# Fitting a minibinder to a YceI-like domain

The binder covers a patch of positively charged and hydrophobic side chains on a YceI-like domain protein from Alteromonadales. All structures and outcomes here are computed predictions, not measurements.

Target: MLKSLFSIALLATSFSSLAAWQLQNDSSKLSFVSVKKDTIGEVHHFKTLSGAIADDGKLSLEIDLTSVETNIPIRNERMQSMLFNTKVFPKLTLSSNVSKELAAMKNAPTHVFSVPATLSLNGIEKTLSIEVFVARTSQDDLLVSAMTPVVINASDFNLDTGVAALQKVAGLPNIARAVPVTFVLHFAK

Starting binder: QNRRISYDQLLAVFAKAYREARKAGKGKEAIAVGRKAAKEFLKLNGLDVSDYSDEIDQATEELKKEQ

Backbone model:
Amino acid sequence: MLKSLFSIALLATSFSSLAAWQLQNDSSKLSFVSVKKDTIGEVHHFKTLSGAIADDGKLSLEIDLTSVETNIPIRNERMQSMLFNTKVFPKLTLSSNVSKELAAMKNAPTHVFSVPATLSLNGIEKTLSIEVFVARTSQDDLLVSAMTPVVINASDFNLDTGVAALQKVAGLPNIARAVPVTFVLHFAK
Amino acid sequence: QNRRISYDQLLAVFAKAYREARKAGKGKEAIAVGRKAAKEFLKLNGLDVSDYSDEIDQATEELKKEQ
């Protein structure tokens, strides 16, 4: 009875197109700036990004916060444990719907958009608008770059305590709580 | 890019002082001696020690692995 009809219809219908655009980690980069002593900027990045834009325009982006790279291994470890708390919150996520923006891309190869998005960091969700430059570099390739930097304020995500802990362990008089972020993201079909 | 020394130069100064202290039977002071030497090297090169605190801490962790 159970063996005769159960699997065949599901297999025939479960193959669906996964859509659309996939983030290409090896040709993408997202960087942020920390400023110490008011005058010294240092650029850091994350090695592991993932994301997709579905056919219906749903955008998802993830940053693996355990992939933070400062070029100083003990600082990488400290950012994970003292700032991001990656054992509890291993990922930063960003979501939006960009169906209108994708439709506009059919009319011209480059655009500037202000994209409303939901950012989740440290268990806190905030909405923000991100200004991006988008170029269609082929039928199957989009490049998305920050037209203006995204500024993350530590207090918006309850990260001030973590910044203070990093400041104390480094023996610094201050570390800026406003963090500029920039990126170039490659999406491909 | 305004830095006049590399991490490898700083580590070499640290490691030399650390290993000399251990050879002299001052093993429990050797990390502090290495840290002091690295800080003095930075000062002699006109650099602010507080700009290199993460590098000094990294060198400390590397030399602790030799214990």
């Amino acid at each position: 009875m159970l063996k005769s009809l159960f699997s065949i219809a599901l297999l025939a219908t479960s193959f669906s197109s996964l859509a659309a655009w996939q983030l290409q980690n090896d040709s993408s980069k997202l960087s942020f700036v920390s400023v110490k002593k008011d005058t010294i900027g240092e650029v850091h990045h994350f090695k592991t990004l993932s994301g997709a834009i579905a056919d219906d325009g749903k955008l998802s982006l993830e940053i693996d916060l355990t992939s933070v790279e400062t070029n100083i291994p003990i600082r990488n470890e400290r950012m994970q444990s003292m700032l991001f708390n990656t054992k509890v919150f291993p990922k930063l996520t960003l979501s939006s719907n960009v169906s209108k923006e994708l439709a506009a891309m059919k009319n011209a190869p480059t655009h500037v958009f202000s994209v409303p998005a939901t950012l989740s960091l440290n268990g806190i969700e905030k909405t923000l608008s991100i200004e991006v430059f988008v170029a269609r570099t082929s039928q199957d390739d989009l490049l998305v770059s920050a037209m203006t930097p995204v500024v993350i304020n530590a207090s918006d995500f309850n990260l001030d305590t973590g910044v203070a802990a990093l400041q104390k362990v480094a023996g610094l008089p201050n570390i800026a709580r406003a963090v500029p972020v920039t990126f170039v993201l490659h999406f491909a079909k | 890019q305004n830095r006049r020394i590399s991490y490898d130069q700083l580590l070499a100064v640290f490691a030399k002082a650390y290993r000399e202290a251990r050879k002299a039977g001052k093993g429990k002071e050797a990390i502090a001696v290495g840290r002091k030497a690295a800080k003095e090297f930075l000062k002699l090169n006109g650099l602010d020690v507080s700009d290199y605190s993460d590098e000094i801490d990294q060198a400390t962790e590397e030399l602790k692995k030799e214990q």

On the target, Lys36, Lys37, Arg75 and Arg78 supply positive charge, while Ile40, Ile72, Pro73, Ile74 and Ala170 offer nonpolar surface. The starting binder, the initial running best, meets them mainly through helix 3. Every mutation is in the binder.

## Step 1

Problem: What follows from changing aspartate 48 to tyrosine and aspartate 54 to glutamine? Asp48 forms a salt bridge with target Lys37; Asp54 pairs with target Arg75 and Arg78 and touches Ile72.

Solution: The variant is inferior by the score and cannot be placed reliably. Removing two acids that face positive charges is a plausible cause.

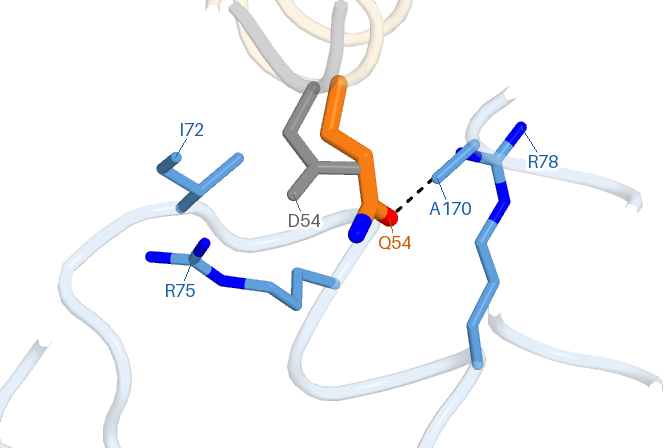
Aspartate 54 (gray) to glutamine (orange), with target Ile72, Arg75 and Arg78 (blue). These views use one predicted model apiece and draw its polar contacts as dashes; the text follows the consensus of the predictions, so the two can differ.

## Step 2

Problem: Asp54 pairs with two target arginines, and Glu61 rests against target Ile74. What about aspartate 54 to valine with glutamate 61 to aspartate?

Solution: Binding is predicted to be weaker, with an uncertain pose. Valine cannot form salt bridges and aspartate has less reach; either may matter.

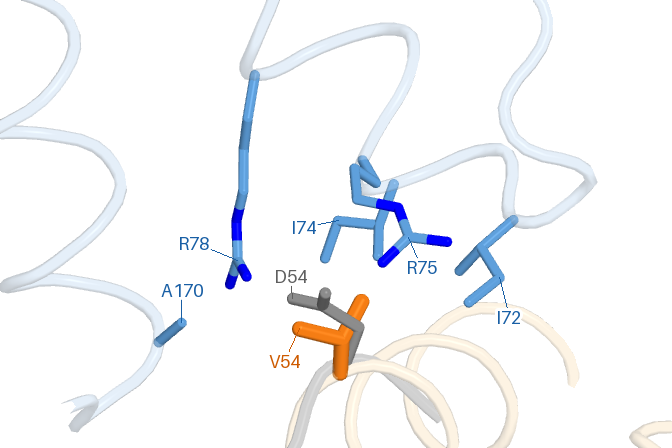
Aspartate 54 to valine, with target Ile72, Arg75 and Arg78.

## Step 3

Problem: Starting from those same contacts, how does aspartate 54 to glutamate with glutamate 61 to alanine fare?

Solution: It is superior by the score and becomes the running best. Glu54 bridges target Lys36 and Arg75 and touches Ala170, though it and binder Glu55 lie near the target's negative Glu42. Ala61 only grazes target Ile74. Glutamate's longer reach may help, but neither mutation is isolated.

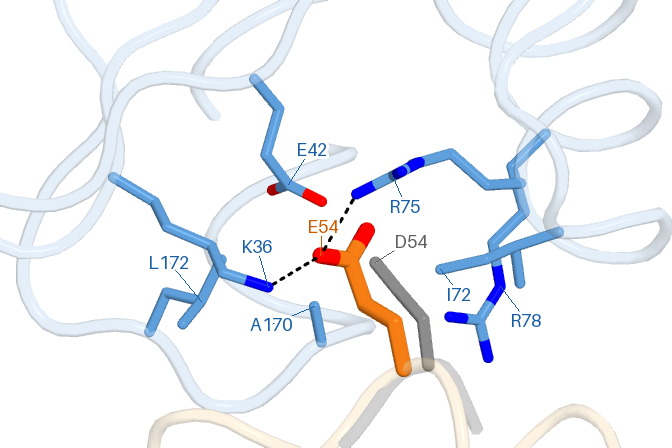
Aspartate 54 to glutamate, with target Lys36, Glu42, Arg75 and Ala170.

## Step 4

Problem: Ser50, in helix 3, lies against target Lys37 and hydrogen-bonds to it. What does serine 50 to asparagine do?

Solution: The design is predicted to bind more weakly, and its placement is unclear. Serine's compact hydroxyl may fit here better than an amide.

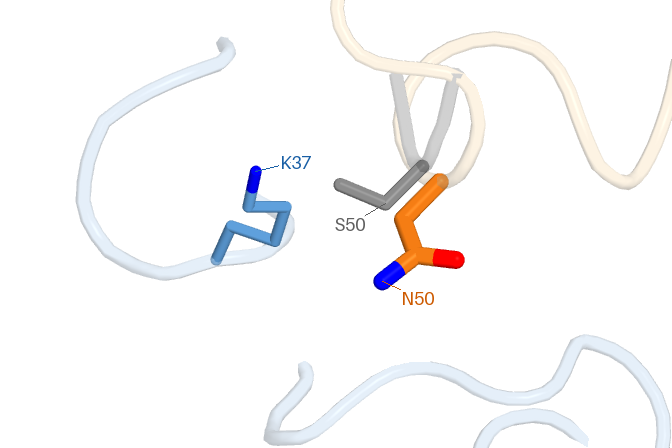
Serine 50 to asparagine, with target Lys37.

## Step 5

Problem: Ser50 bonds to target Lys37, while Gln58 covers target Ile72, Pro73 and Ile74 and hydrogen-bonds to the Ile74 backbone. What comes of serine 50 to tryptophan with glutamine 58 to leucine?

Solution: By the score it is far inferior, with no dependable pose. Tryptophan's bulk or the loss of hydrogen-bonding groups could be responsible.

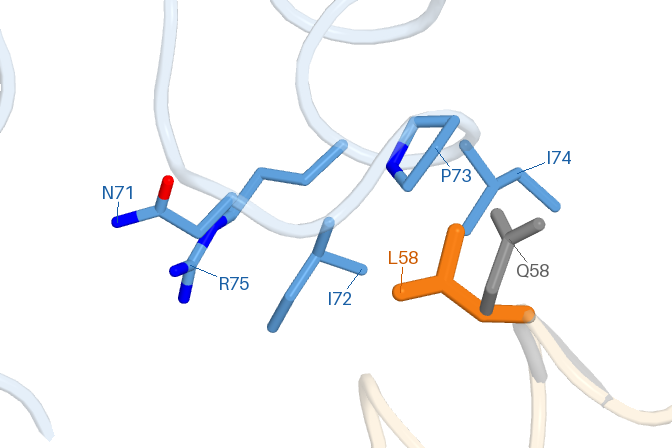
Glutamine 58 to leucine, overlaid on the earlier pose, with target Ile72, Pro73 and Ile74.

## Step 6

Problem: Loop residue Leu47 has no lasting target contact, and Gln58 covers target Ile72 through Ile74. What about leucine 47 to glutamate with glutamine 58 to alanine?

Solution: Predicted to bind far more tightly, this becomes the running best. Ala58 only brushes target Ile72 and Ile74, and the binder shifts. Its Arg3 now meets target Ile40 and pairs with Glu42, and its Tyr7 settles on target Ile72. Binder Asp48 loses its salt bridge, and Asp51 its backbone hydrogen bond to target Lys36. A smaller residue 58 may permit the shift, though Glu47's charge could also contribute.

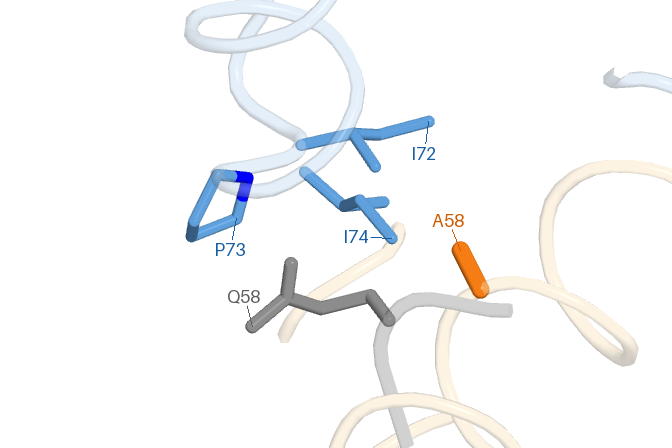
Glutamine 58 to alanine, with target Ile72, Pro73 and Ile74.

## Step 7

Problem: What follows from asparagine 2 to proline and glutamate 54 to lysine? Loop residue Asn2 makes no consistent contact; Glu54 bridges target Lys36 and Arg75.

Solution: Predicted binding is much weaker, and the pose is unresolved. Lysine probably repels those positive partners, although proline may also disturb the loop.

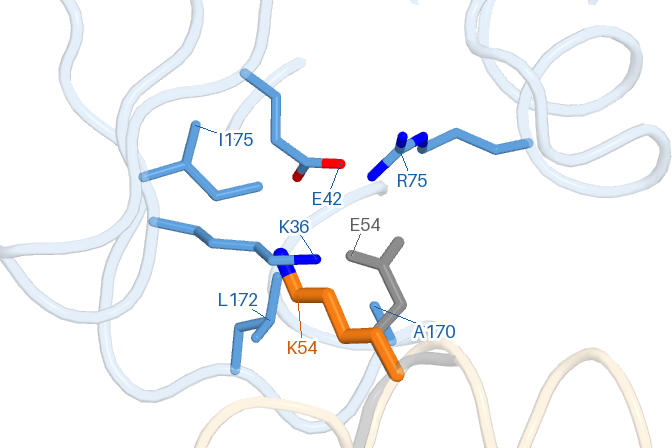
Glutamate 54 to lysine, overlaid on the earlier pose, with target Lys36, Glu42 and Arg75.

## Step 8

Problem: Besides its salt bridges, Glu54 touches target Ala170 and Leu172; Ala58 skims target Ile72 and Ile74. How does glutamate 54 to leucine with alanine 58 to leucine fare?

Solution: The pair is far inferior by the score and has no reliable placement. Lost charge at 54 or crowding at 58 could explain this.

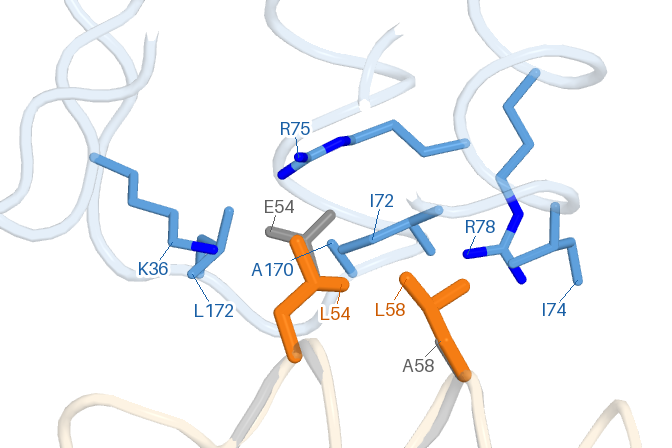
Glutamate 54 and alanine 58 to leucine, overlaid on the earlier pose, with target Lys36, Ile72, Ile74 and Arg75.

## Step 9

Problem: Ala61, in helix 3, scarcely reaches target Ile74. What does alanine 61 to valine do?

Solution: The variant is predicted to bind more tightly and becomes the running best. Val61 packs against target Ile74, so its two extra methyl groups probably bury more hydrophobic surface.

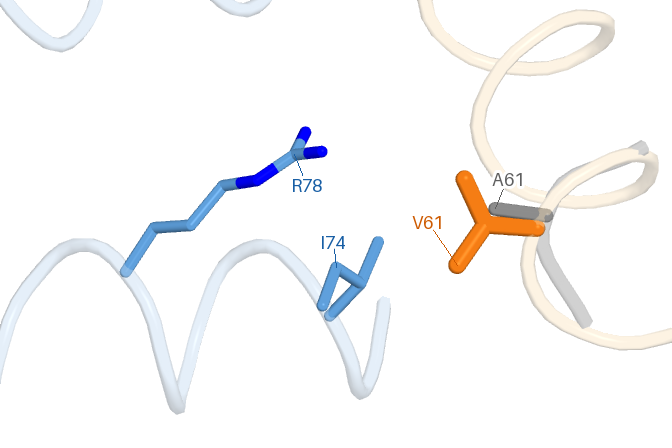
Alanine 61 to valine, with target Ile74 and Arg78.

## Step 10

Problem: Tyr7, in helix 1, lies on target Ile72 and Pro73. What about tyrosine 7 to tryptophan?

Solution: The two are about level by the score, so tyrosine stays. Trp7 keeps both contacts, and binder Glu62 gains one with target Pro73. Either aromatic ring seems sufficient to cover this patch.

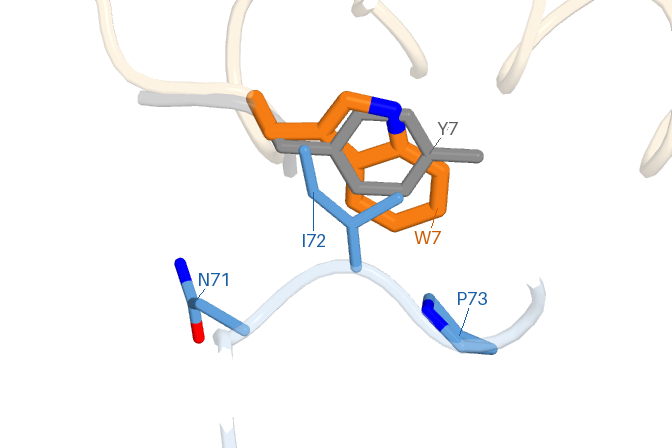
Tyrosine 7 to tryptophan, with target Asn71, Ile72 and Pro73.

## Step 11

Problem: Asp57, in helix 3, just grazes target Ala170. What comes of aspartate 57 to glutamate?

Solution: Predicted binding is essentially unchanged, and aspartate stays. Glu57 gains a salt bridge with target Arg78, perhaps offset by the cost of ordering a longer side chain.

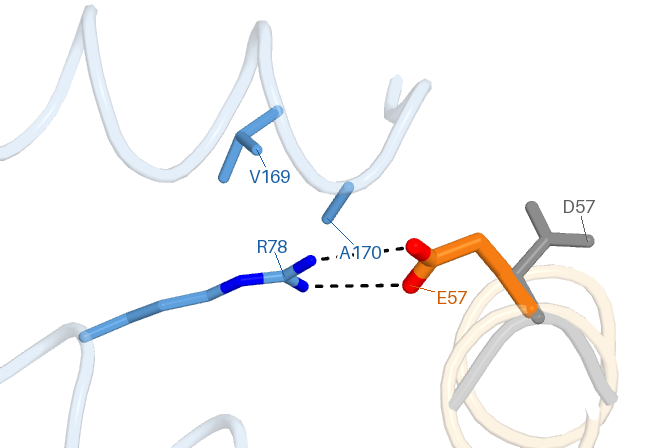
Aspartate 57 to glutamate, with target Arg78 and Ala170.

## Step 12

Problem: Loop residue Ser6 has no persistent target contact. How does serine 6 to tyrosine fare?

Solution: It is inferior by the score. Tyr6 finds no steady partner either, so the contacts do not explain the result.

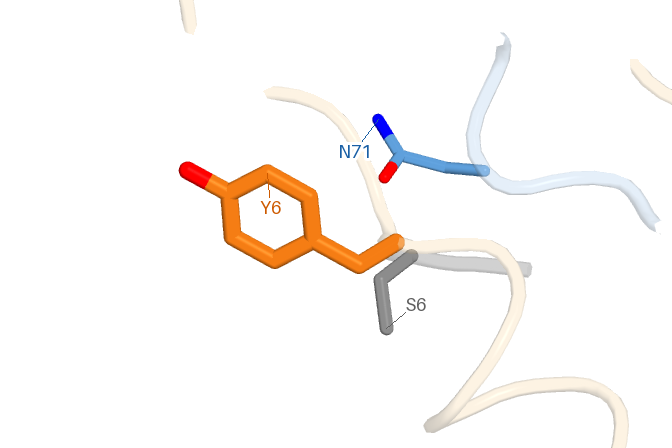
Serine 6 to tyrosine, with target Asn71.

## Step 13

Problem: Tyr7 covers target Ile72 and Pro73, and Glu54 bridges target Lys36 and Arg75. What about tyrosine 7 to methionine with glutamate 54 to serine?

Solution: Far weaker binding is predicted, without a trustworthy pose. Losing the ring, the charge or both may be the cause.

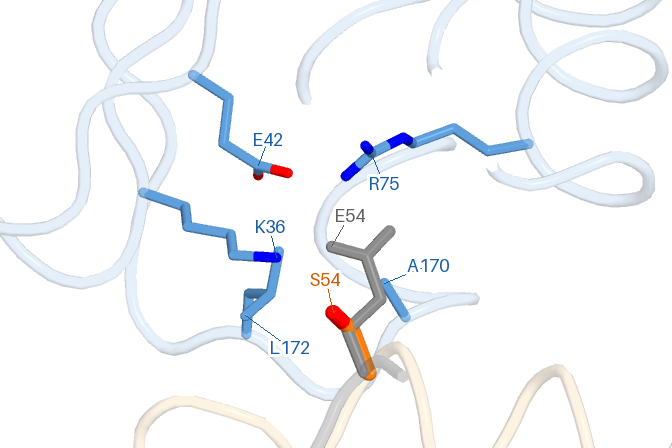
Glutamate 54 to serine, overlaid on the earlier pose, with target Lys36 and Arg75.

## Step 14

Problem: Glu54 reaches target Lys36, Arg75 and Ala170. What does glutamate 54 to aspartate, the starting residue, do?

Solution: The design is far inferior by the score, and its pose becomes uncertain. The charge is the same but the side chain is one carbon shorter, suggesting that the present arrangement, unlike the starting one, depends on glutamate's reach.

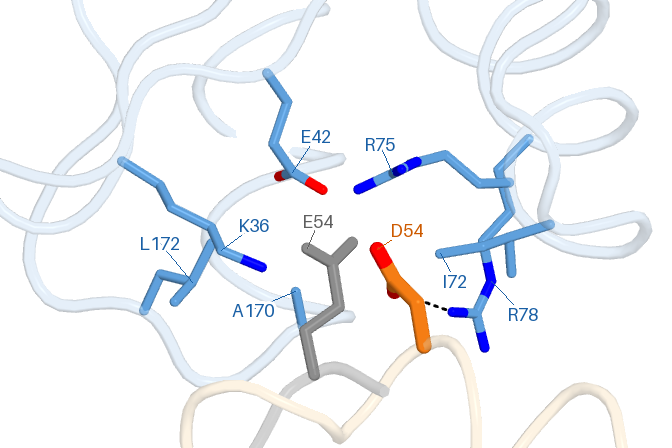
Glutamate 54 to aspartate, with target Lys36, Arg75 and Ala170.

## Step 15

Problem: Ser50 makes hydrogen bonds to target Lys37, including a backbone bond. What follows from serine 50 to lysine?

Solution: The variant is predicted to bind more weakly. Lys50 keeps only the backbone bond, and binder Asp51 loses its salt bridge to target Lys37, possibly because the added positive charge pushes that lysine away.

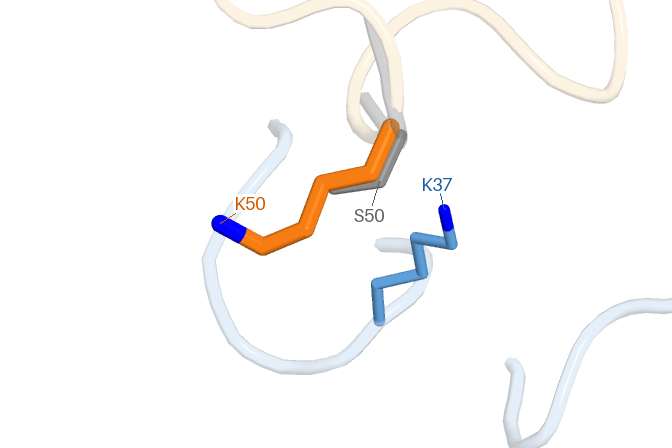
Serine 50 to lysine, with target Lys37.

## Step 16

Problem: Glu54 pairs with target Lys36 and Arg75, while Asp57 brushes target Ala170. How does glutamate 54 to tyrosine with aspartate 57 to valine fare?

Solution: By the score it is greatly inferior, and no clear pose emerges. Losing Glu54's salt bridges is a likely cause, though valine's share is unknown.

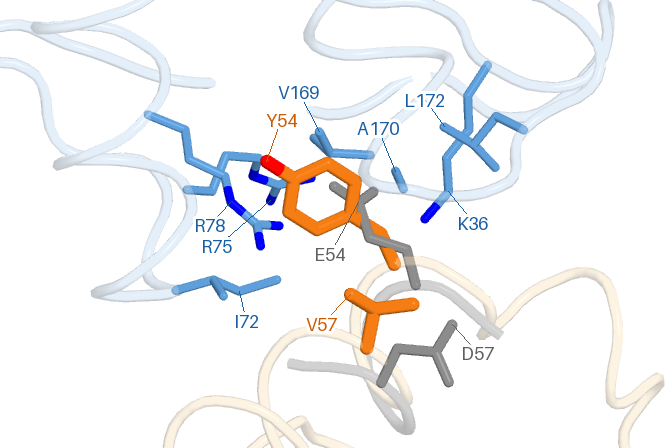
Glutamate 54 to tyrosine and aspartate 57 to valine, overlaid on the earlier pose, with target Lys36, Arg75, Arg78 and Ala170.

## Step 17

Problem: Terminal Gln1 skims target Thr39; Glu55, in helix 3, pairs with target Lys36, touches Ile72 and sits near Glu42. What about glutamine 1 to asparagine with glutamate 55 to arginine?

Solution: Binding is predicted to be far weaker. Asn1 grazes target Glu42, Val43 and Asn71. Arg55 still touches target Ile72 but pairs with Glu42 instead of Lys36 and approaches the positive Arg75. That trade may be costly, though it is not tested alone.

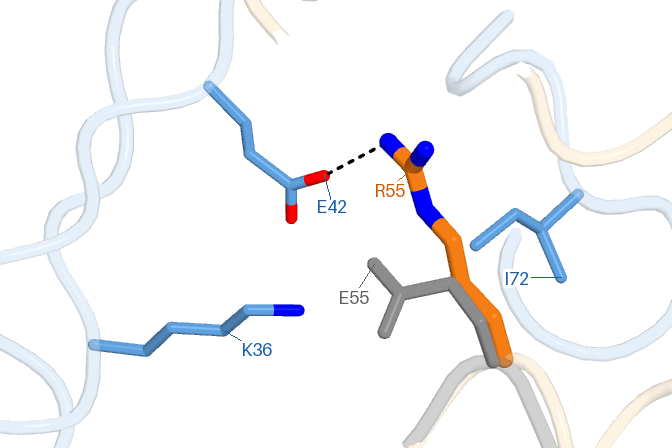
Glutamate 55 to arginine, with target Lys36, Glu42 and Ile72.

## Step 18

Problem: Tyr7 rests on target Ile72 and Pro73. What does tyrosine 7 to arginine do?

Solution: The result is far inferior by the score and cannot be positioned with confidence. A flexible, charged side chain probably covers this nonpolar patch poorly.

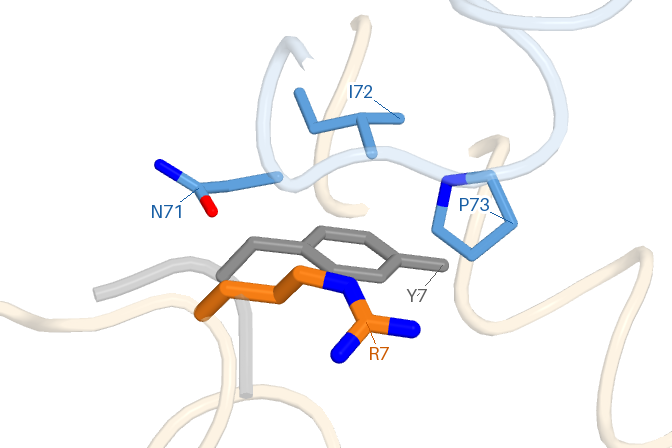
Tyrosine 7 to arginine, with target Asn71, Ile72 and Pro73.

## What this target wants

The overall best design comes from step 9 and carries leucine 47 to glutamate, aspartate 54 to glutamate, glutamine 58 to alanine and glutamate 61 to valine. It is predicted to bind far more tightly than the start, with a confidently modelled interface.

Final binder: QNRRISYDQLLAVFAKAYREARKAGKGKEAIAVGRKAAKEFLKLNGEDVSDYSEEIDAATVELKKEQ

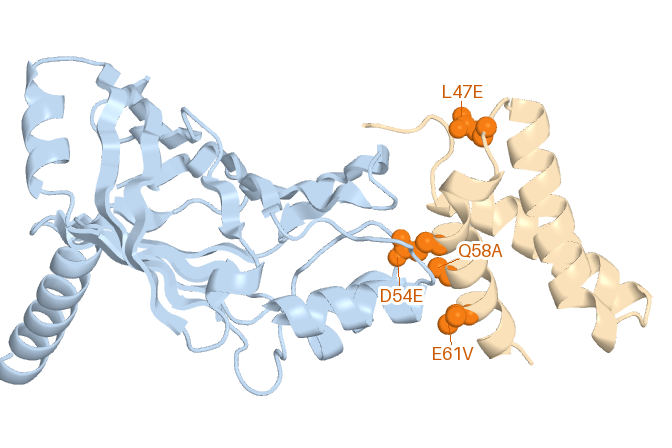
The final complex, with the target pale blue, the binder pale orange and side chains that differ from the start as orange spheres.

The predictions favor an acidic face on binder helix 3: Glu54 reaching target Lys36 and Arg75, Glu55 pairing with target Lys36, and Asp51 and a small, polar Ser50 holding target Lys37. Binder Arg3 complements target Glu42, though it is never varied.

For the hydrophobic patch, they favor an aromatic ring at binder position 7 over target Ile72 and Pro73, valine at 61 against target Ile74, and probably a small residue at 58. They argue against shortening or neutralizing Glu54, enlarging Ser50, and placing positive charge at 7, 50 or, judging from paired mutations, 54 and 55.